The target was the SH3 domain-binding glutamic acid-rich-like protein.

Target sequence: MSAEIQVYISGSSGSQEIKKKQQRIIMILDGIKCNYSQVDISSDSDAKDKMREIVGDPHALPPQICRGDSYCGNYEAFDEAVESETLKEFLGI

Starting minibinder sequence: SDEFIRGLSATTARTLISIINEIQSTIVDLYDMVLRRKNYVEAHAGGAGAKEIAELKAIMQRLHEMHMYLSRIKRKLKDRLAELQ

The two are predicted to dock like this:
């Protein structure tokens, strides 16, 4: 019944910065053995619209971390949660 | 290590943060390379790949742990910089 963690990504991004951010999020979530899924918006405009709706920003770009329909935060918020050792609180788990 | 950090100048602390950022970037690249190898073995080797898959998973976990450790050091350095302002 608990909402699943979803990481919205772009698999076709030409930006190396975006690719590195996405890779880092995935590495860390794998390492804490968090149950999550990746949602690639580059091939799914409905997923992109949903991501932007959850974030509340029509210009939002991946990566974005969500728990069900709730917004957890962007890469910078994720990074801060890692450094402050508050990642589980950030994710709601 | 905490005593060492508390004695650092702002210039040295900023330099170490930059070095840590570069090391973390390399760790992410290595993790991705190991992950791609693991996925390849999973897809192509059947049961014969089980030992290699376990070893690749262990390497990935170690890279994750190193990255997390460096993040904690970076936090302490940032706290030192804030103290010097």
């Amino acid at each position: 019944m608990s909402a699943e963690i979803q990481v919205y990504i772009s698999g076709s991004s030409g930006s190396q910065e975006i690719k590195k951010k996405q890779q880092r999020i995935i590495m860390i979530l794998d390492g804490i053995k968090c149950n999550y899924s990746q949602v690639d918006i580059s091939s799914d405009s409905d997923a992109k619209d949903k991501m932007r709706e959850i974030v509340g920003d029509p210009h939002a770009l991946p990566p974005q971390i969500c728990r069900g329909d709730s917004y957890c935060g962007n890469y910078e918020a994720f990074d801060e949660a890692v450094e402050s050792e508050t990642l589980k609180e950030f994710l709601g788990i | 290590s905490d005593e060492f950090i508390r004695g650092l100048s702002a210039t040295t602390a900023r330099t170490l943060i930059s070095i840590i950022n570069e090391i973390q970037s390399t760790i992410v690249d290595l993790y991705d390379m190991v992950l791609r190898r693991k996925n390849y073995v999973e897809a192509h080797a059947g049961g014969a790949g089980a030992k290699e898959i376990a070893e690749l998973k262990a390497i990935m976990q170690r890279l994750h742990e190193m990255h997390m450790y460096l993040s904690r050091i970076k936090r302490k350095l940032k706290d030192r910089l804030a103290e010097l302002q």

Nothing was measured experimentally; all structures and effects on binding are computational predictions.

## Candidate 1: R75K

The change R75K, in helix 3 of the binder, left predicted binding unchanged. The arginine had formed salt bridges with target E80 and E83, whereas the lysine only rested against E83, suggesting that these bridges contributed little. The starting design remained the parent sequence.

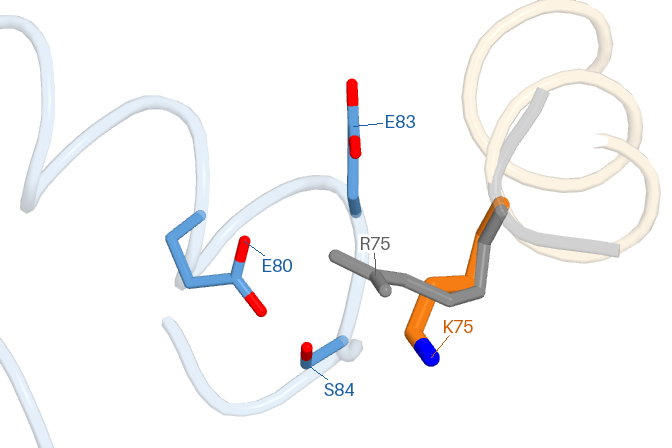
R75K near target E80, E83 and S84, with the old side chain in gray, the new one in orange and target residues in blue. Only one of the repeated predictions is pictured each time, with dashes for its possible hydrogen bonds; a bond that most other predictions lack is treated as absent in the text.

## Candidate 2: D29G/Y31R

With D29G/Y31R in helix 2, predicted affinity fell sharply, and the pair was discarded. Glycine removed the salt bridge to target K20. Arginine kept the tyrosine's contact with target M27 and replaced its hydrogen bond to target D30 with a salt bridge. Glycine's poor helix propensity or the loss of the aromatic ring may have been responsible, but the effects could not be separated.

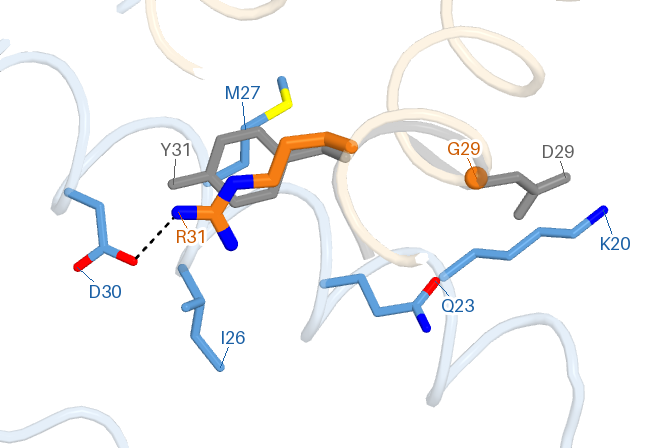
D29G/Y31R beside target K20, Q23, I26, M27 and D30.

## Candidate 3: D29Y/M68V

D29Y/M68V, spanning helices 2 and 3, ranked worse than the parent sequence and was not kept. Binder positions 25 and 29 both lost their polar links to target K20, and valine did not reach target I28 and V82 as methionine had. A new salt bridge between binder R72 and target E85 evidently did not compensate.

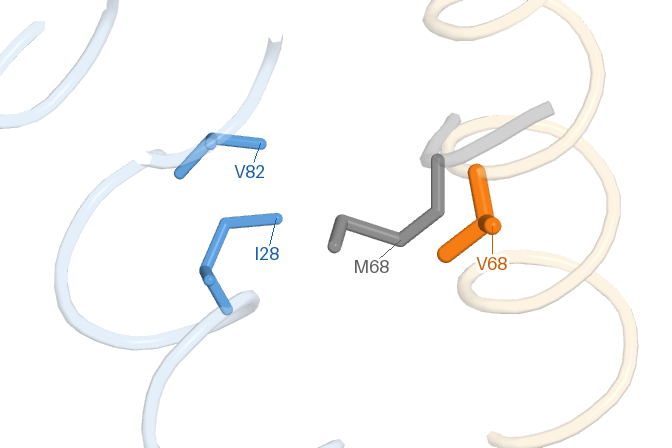
M68V with target I28 and V82.

## Candidate 4: D32M

Predicted binding was improved by D32M in helix 2. The aspartate had only grazed target Q23, while methionine packed against it. A longer, uncharged side chain probably covered the glutamine better and was less costly to remove from water. This candidate became the parent sequence.

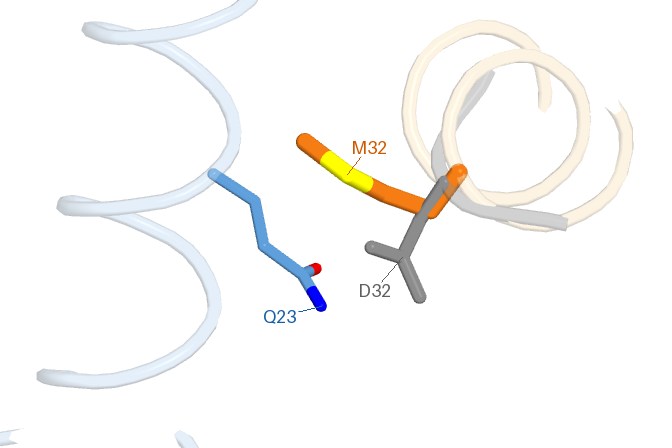
D32M next to target Q23.

## Candidate 5: R72Q

R72Q, in helix 3, ranked level with the parent sequence and was not adopted. Arginine had lain against E85 in a target loop, and glutamine scarcely reached it, so this contact appeared to matter little.

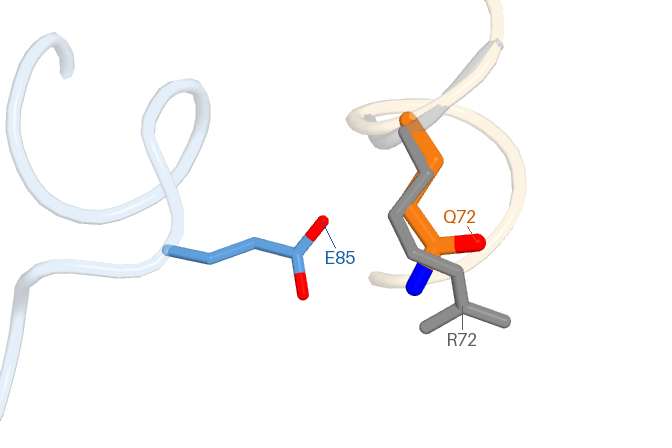
R72Q and target E85.

## Candidate 6: K74A

The helix 3 change K74A was inferior by the score and was dropped. The lysine had formed a salt bridge with target E83 while lying near the similarly charged target R24. Alanine made no lasting contact, which suggests that the attraction had outweighed the repulsion.

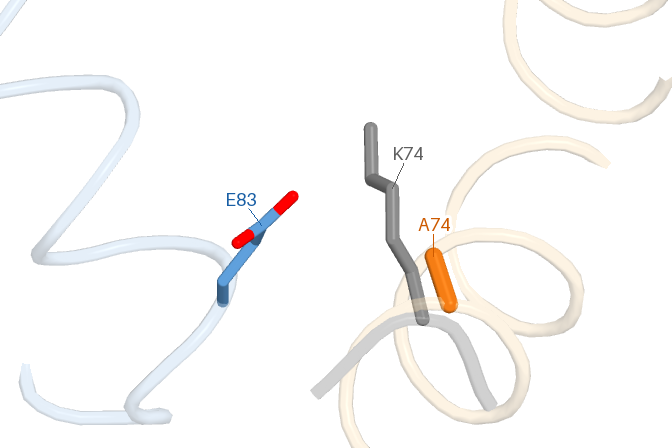
K74A beside target E83.

## Candidate 7: K74R

At the same position, K74R raised predicted affinity. Arginine bridged to both D79 and E83 of the target and packed against E83, probably because its broad guanidinium group can span neighbouring carboxylates. Elsewhere, binder V28 gained contact with target K20 and binder S71 with target E83, while binder H67 lost its contacts with target R24. The change was carried forward.

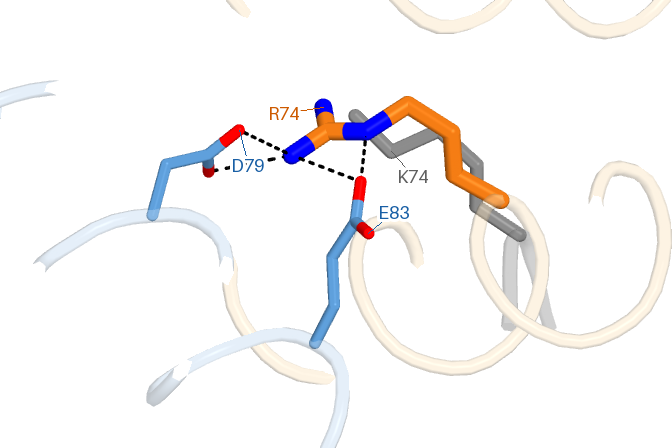
K74R with target D79 and E83.

## Candidate 8: H64F/R75K

H64F/R75K, both in helix 3, ranked better and became the new parent sequence. Phenylalanine kept the histidine's contacts with target I28 and G31 and extended to target I32, as might suit a larger nonpolar ring on a hydrophobic patch. Binder position 75 lost its salt bridge to target E83, and binder S71 no longer lay against that residue. Since R75K alone had been neutral in the starting design, H64F was the likelier source of the gain.

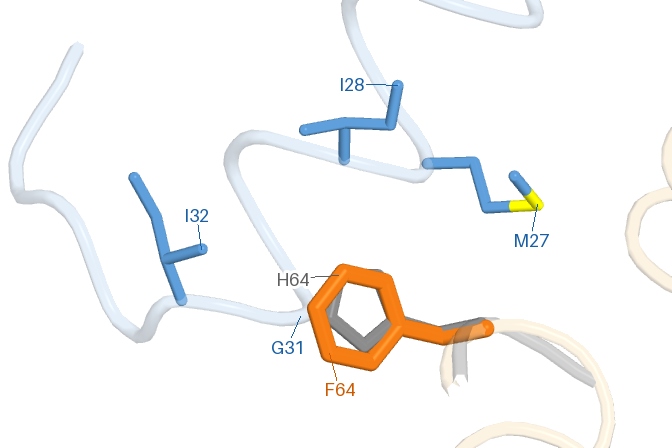
H64F among target M27, I28, G31 and I32.

## Candidate 9: Q61S/M68R

Predicted binding was reduced by Q61S/M68R in helix 3, and neither change was retained. Serine gave up only marginal contacts with target G31 and K33. Arginine left the methionine's site on target I28 and V82 and merely brushed target E85, while several other contacts shifted. A charged residue plausibly suited this nonpolar site poorly, although M68R was not examined alone.

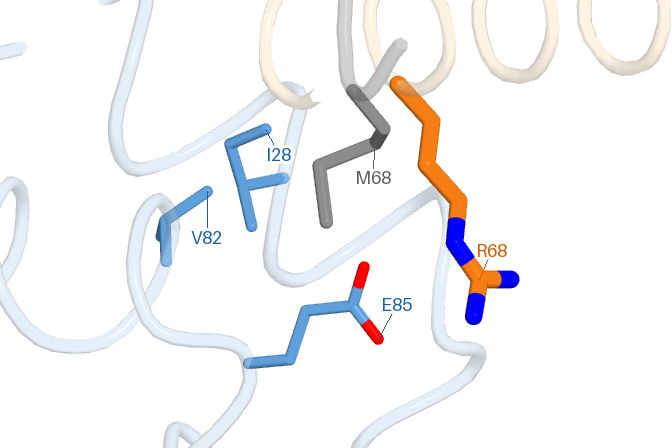
M68R near target I28, V82 and E85.

## Candidate 10: K78F

K78F, late in helix 3, was expected to reduce affinity and was set aside. The lysine had lain along target E83 and paired with its charge, whereas phenylalanine hardly met it. Binder M68 and R74 also lost packing against target I28 and E83, respectively. New contacts from binder Y31 and M32 apparently did not offset these losses.

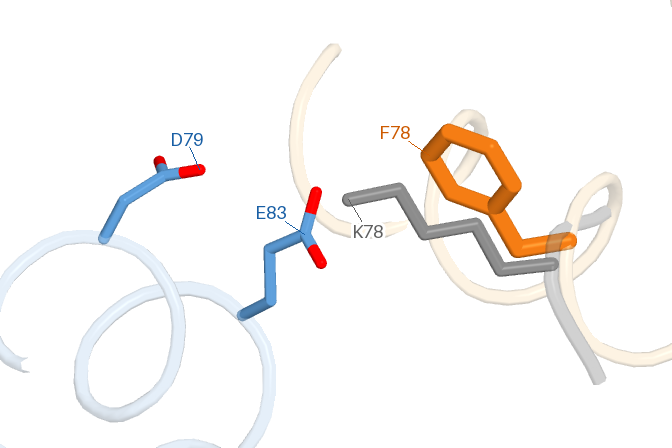
K78F beside target D79 and E83.

## Candidate 11: H67D

H67D, in helix 3, was superior by the score. In the model of the current parent sequence, histidine touched target R24 and M27 and was hydrogen-bonded to R24. Aspartate kept the M27 contact and formed a salt bridge with R24, and binder S71 regained contact with target E83. A negative charge probably complemented R24 better, particularly with binder R74 nearby. The change was incorporated into the parent sequence.

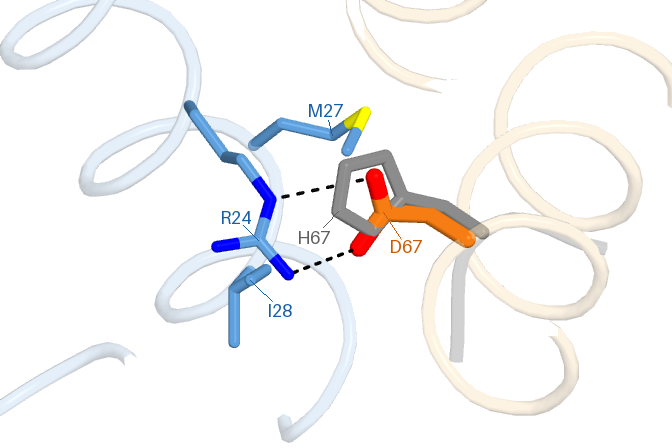
H67D with target R24, M27 and I28.

## Candidate 12: D29I

Predicted affinity held steady with D29I in helix 2, and the parent sequence stood. The salt bridge to target K20 disappeared, as did the hydrogen bonds from binder S25 to that lysine. These links therefore seemed dispensable, and their loss alone was unlikely to explain candidates 2 and 3, where the accompanying changes or the particular replacements at position 29 may have mattered more.

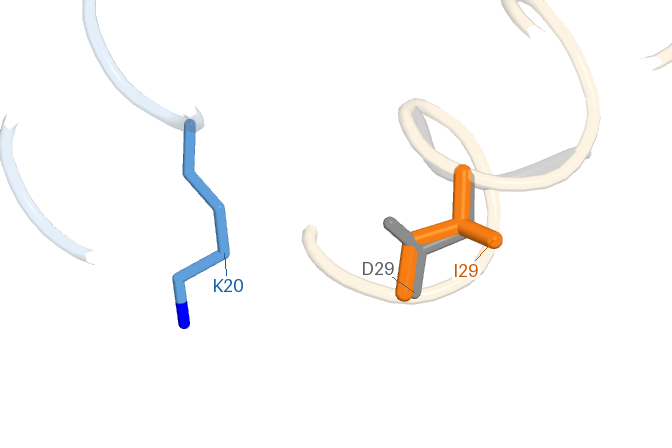
D29I and target K20.

## Candidate 13: R74P/K78T

The helix 3 pair R74P/K78T lowered predicted affinity and was rejected. Proline lost the salt bridges to target D79 and E83, keeping only a glancing contact with E83, and threonine lost the lysine's hold on E83 altogether. The result agreed with K74A and K78F in suggesting a need for positive charge here, although proline may also have strained the helix.

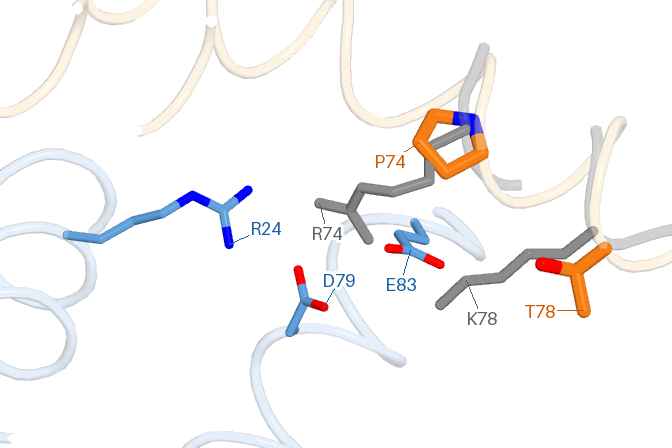
R74P/K78T near target R24, D79 and E83.

## Candidate 14: F64Y

F64Y, in helix 3, was equivalent by the score, so phenylalanine stayed. Tyrosine covered the same target residues, I28, G31 and I32. The shared ring appeared to supply the useful contact, with the hydroxyl simply tolerated.

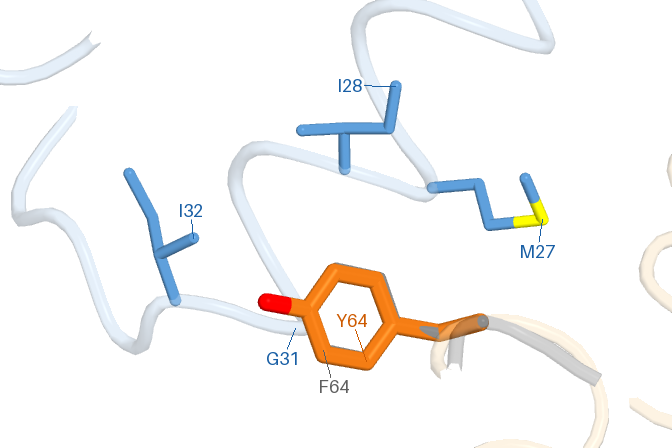
F64Y among target M27, I28, G31 and I32.

## Candidate 15: S25R

With S25R in helix 2, predicted binding was unchanged, and the change was not kept. Serine had been hydrogen-bonded to target K20, while arginine found no stable partner. As with D29I, polar links to K20 seemed to count for little.

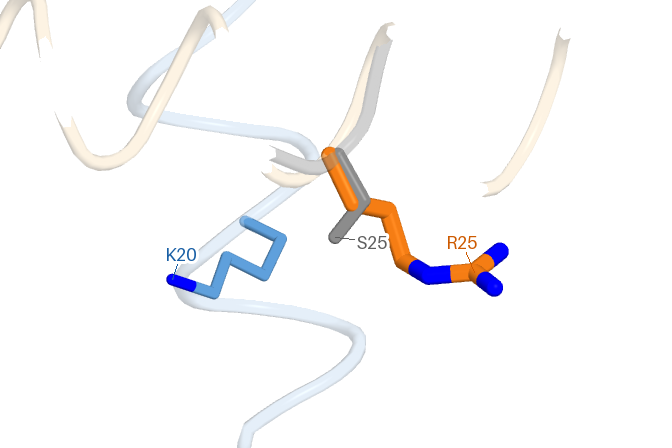
S25R next to target K20.

## Candidate 16: S71A

S71A, in helix 3, ranked alongside the parent sequence and did not replace it. Alanine preserved the contact with target E83 but could not form the serine's hydrogen bond to target R24. That bond may have been redundant once binder D67 engaged the same arginine.

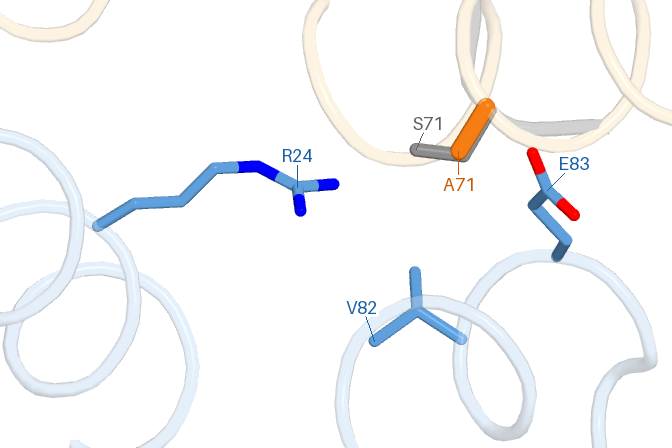
S71A with target R24, V82 and E83.

## Candidate 17: R72N

Predicted affinity neither rose nor fell appreciably with R72N in helix 3, and arginine was retained. Packing against target E85 gave way to a hydrogen bond with it. Together with R72Q, this suggested a permissive position.

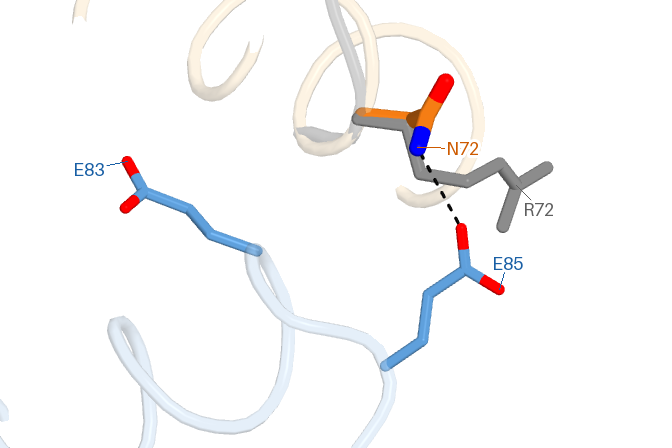
R72N beside target E83 and E85.

## Candidate 18: S18K

S18K, in helix 2, made no evident difference to predicted binding and was not adopted. Neither serine nor lysine made persistent contact with the target, consistent with a position outside the interface.

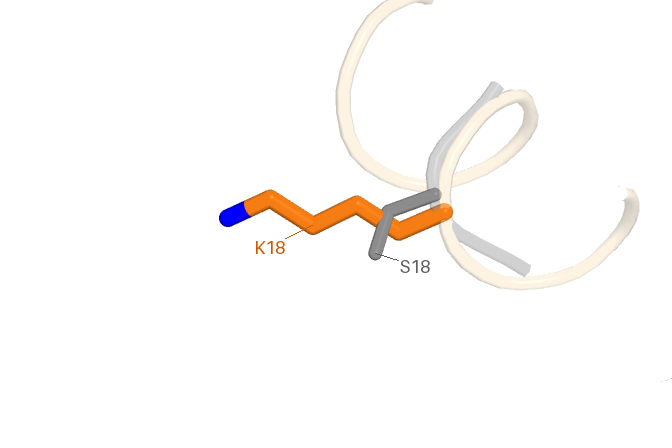
S18K, with no target residue close enough to be drawn.

## The resulting design

The best design overall was candidate 11, which carried D32M/H64F/H67D/K74R/R75K. It ranked far better than the starting design, and its interface was predicted with confidence.

Final sequence: SDEFIRGLSATTARTLISIINEIQSTIVDLYMMVLRRKNYVEAHAGGAGAKEIAELKAIMQRLFEMDMYLSRIRKKLKDRLAELQ

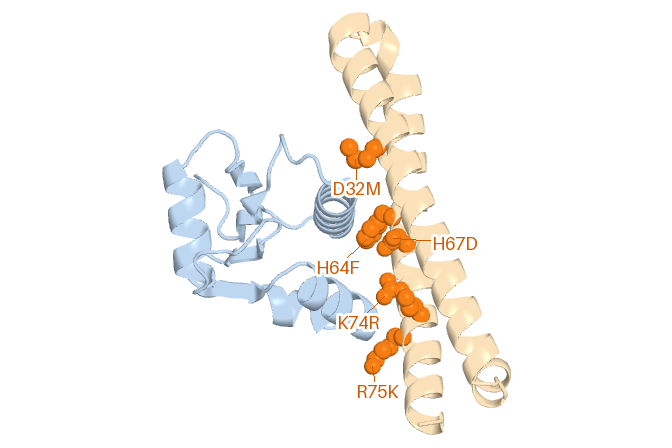
The final complex, with the target in pale blue, the binder in pale orange and side chains that differ from the start as orange spheres.

The predictions favored a binder that covered the target's hydrophobic surface and complemented the charges beside it. In helix 3, this meant phenylalanine or tyrosine at position 64 over target I28, G31 and I32, and probably a long nonpolar residue such as methionine at 68 against target I28 and V82. The preferred charges were aspartate at 67 facing target R24, arginine at 74 spanning target D79 and E83, and lysine at 78 paired with E83. In helix 2, methionine was favored at 32 against target Q23. Binder V28 and Y31 both covered target M27, although the former was never varied and the latter never alone.

Binder positions 18, 25, 29, 71, 72 and 75 each accepted a change without predicted cost, so a modelled salt bridge or hydrogen bond was not in itself evidence of importance. The predictions argued against removing the positive charge at 74 or 78. Less certainly, because these changes came in pairs, they also disfavored valine or arginine at 68, arginine at 31, and glycine or proline within the interface helices.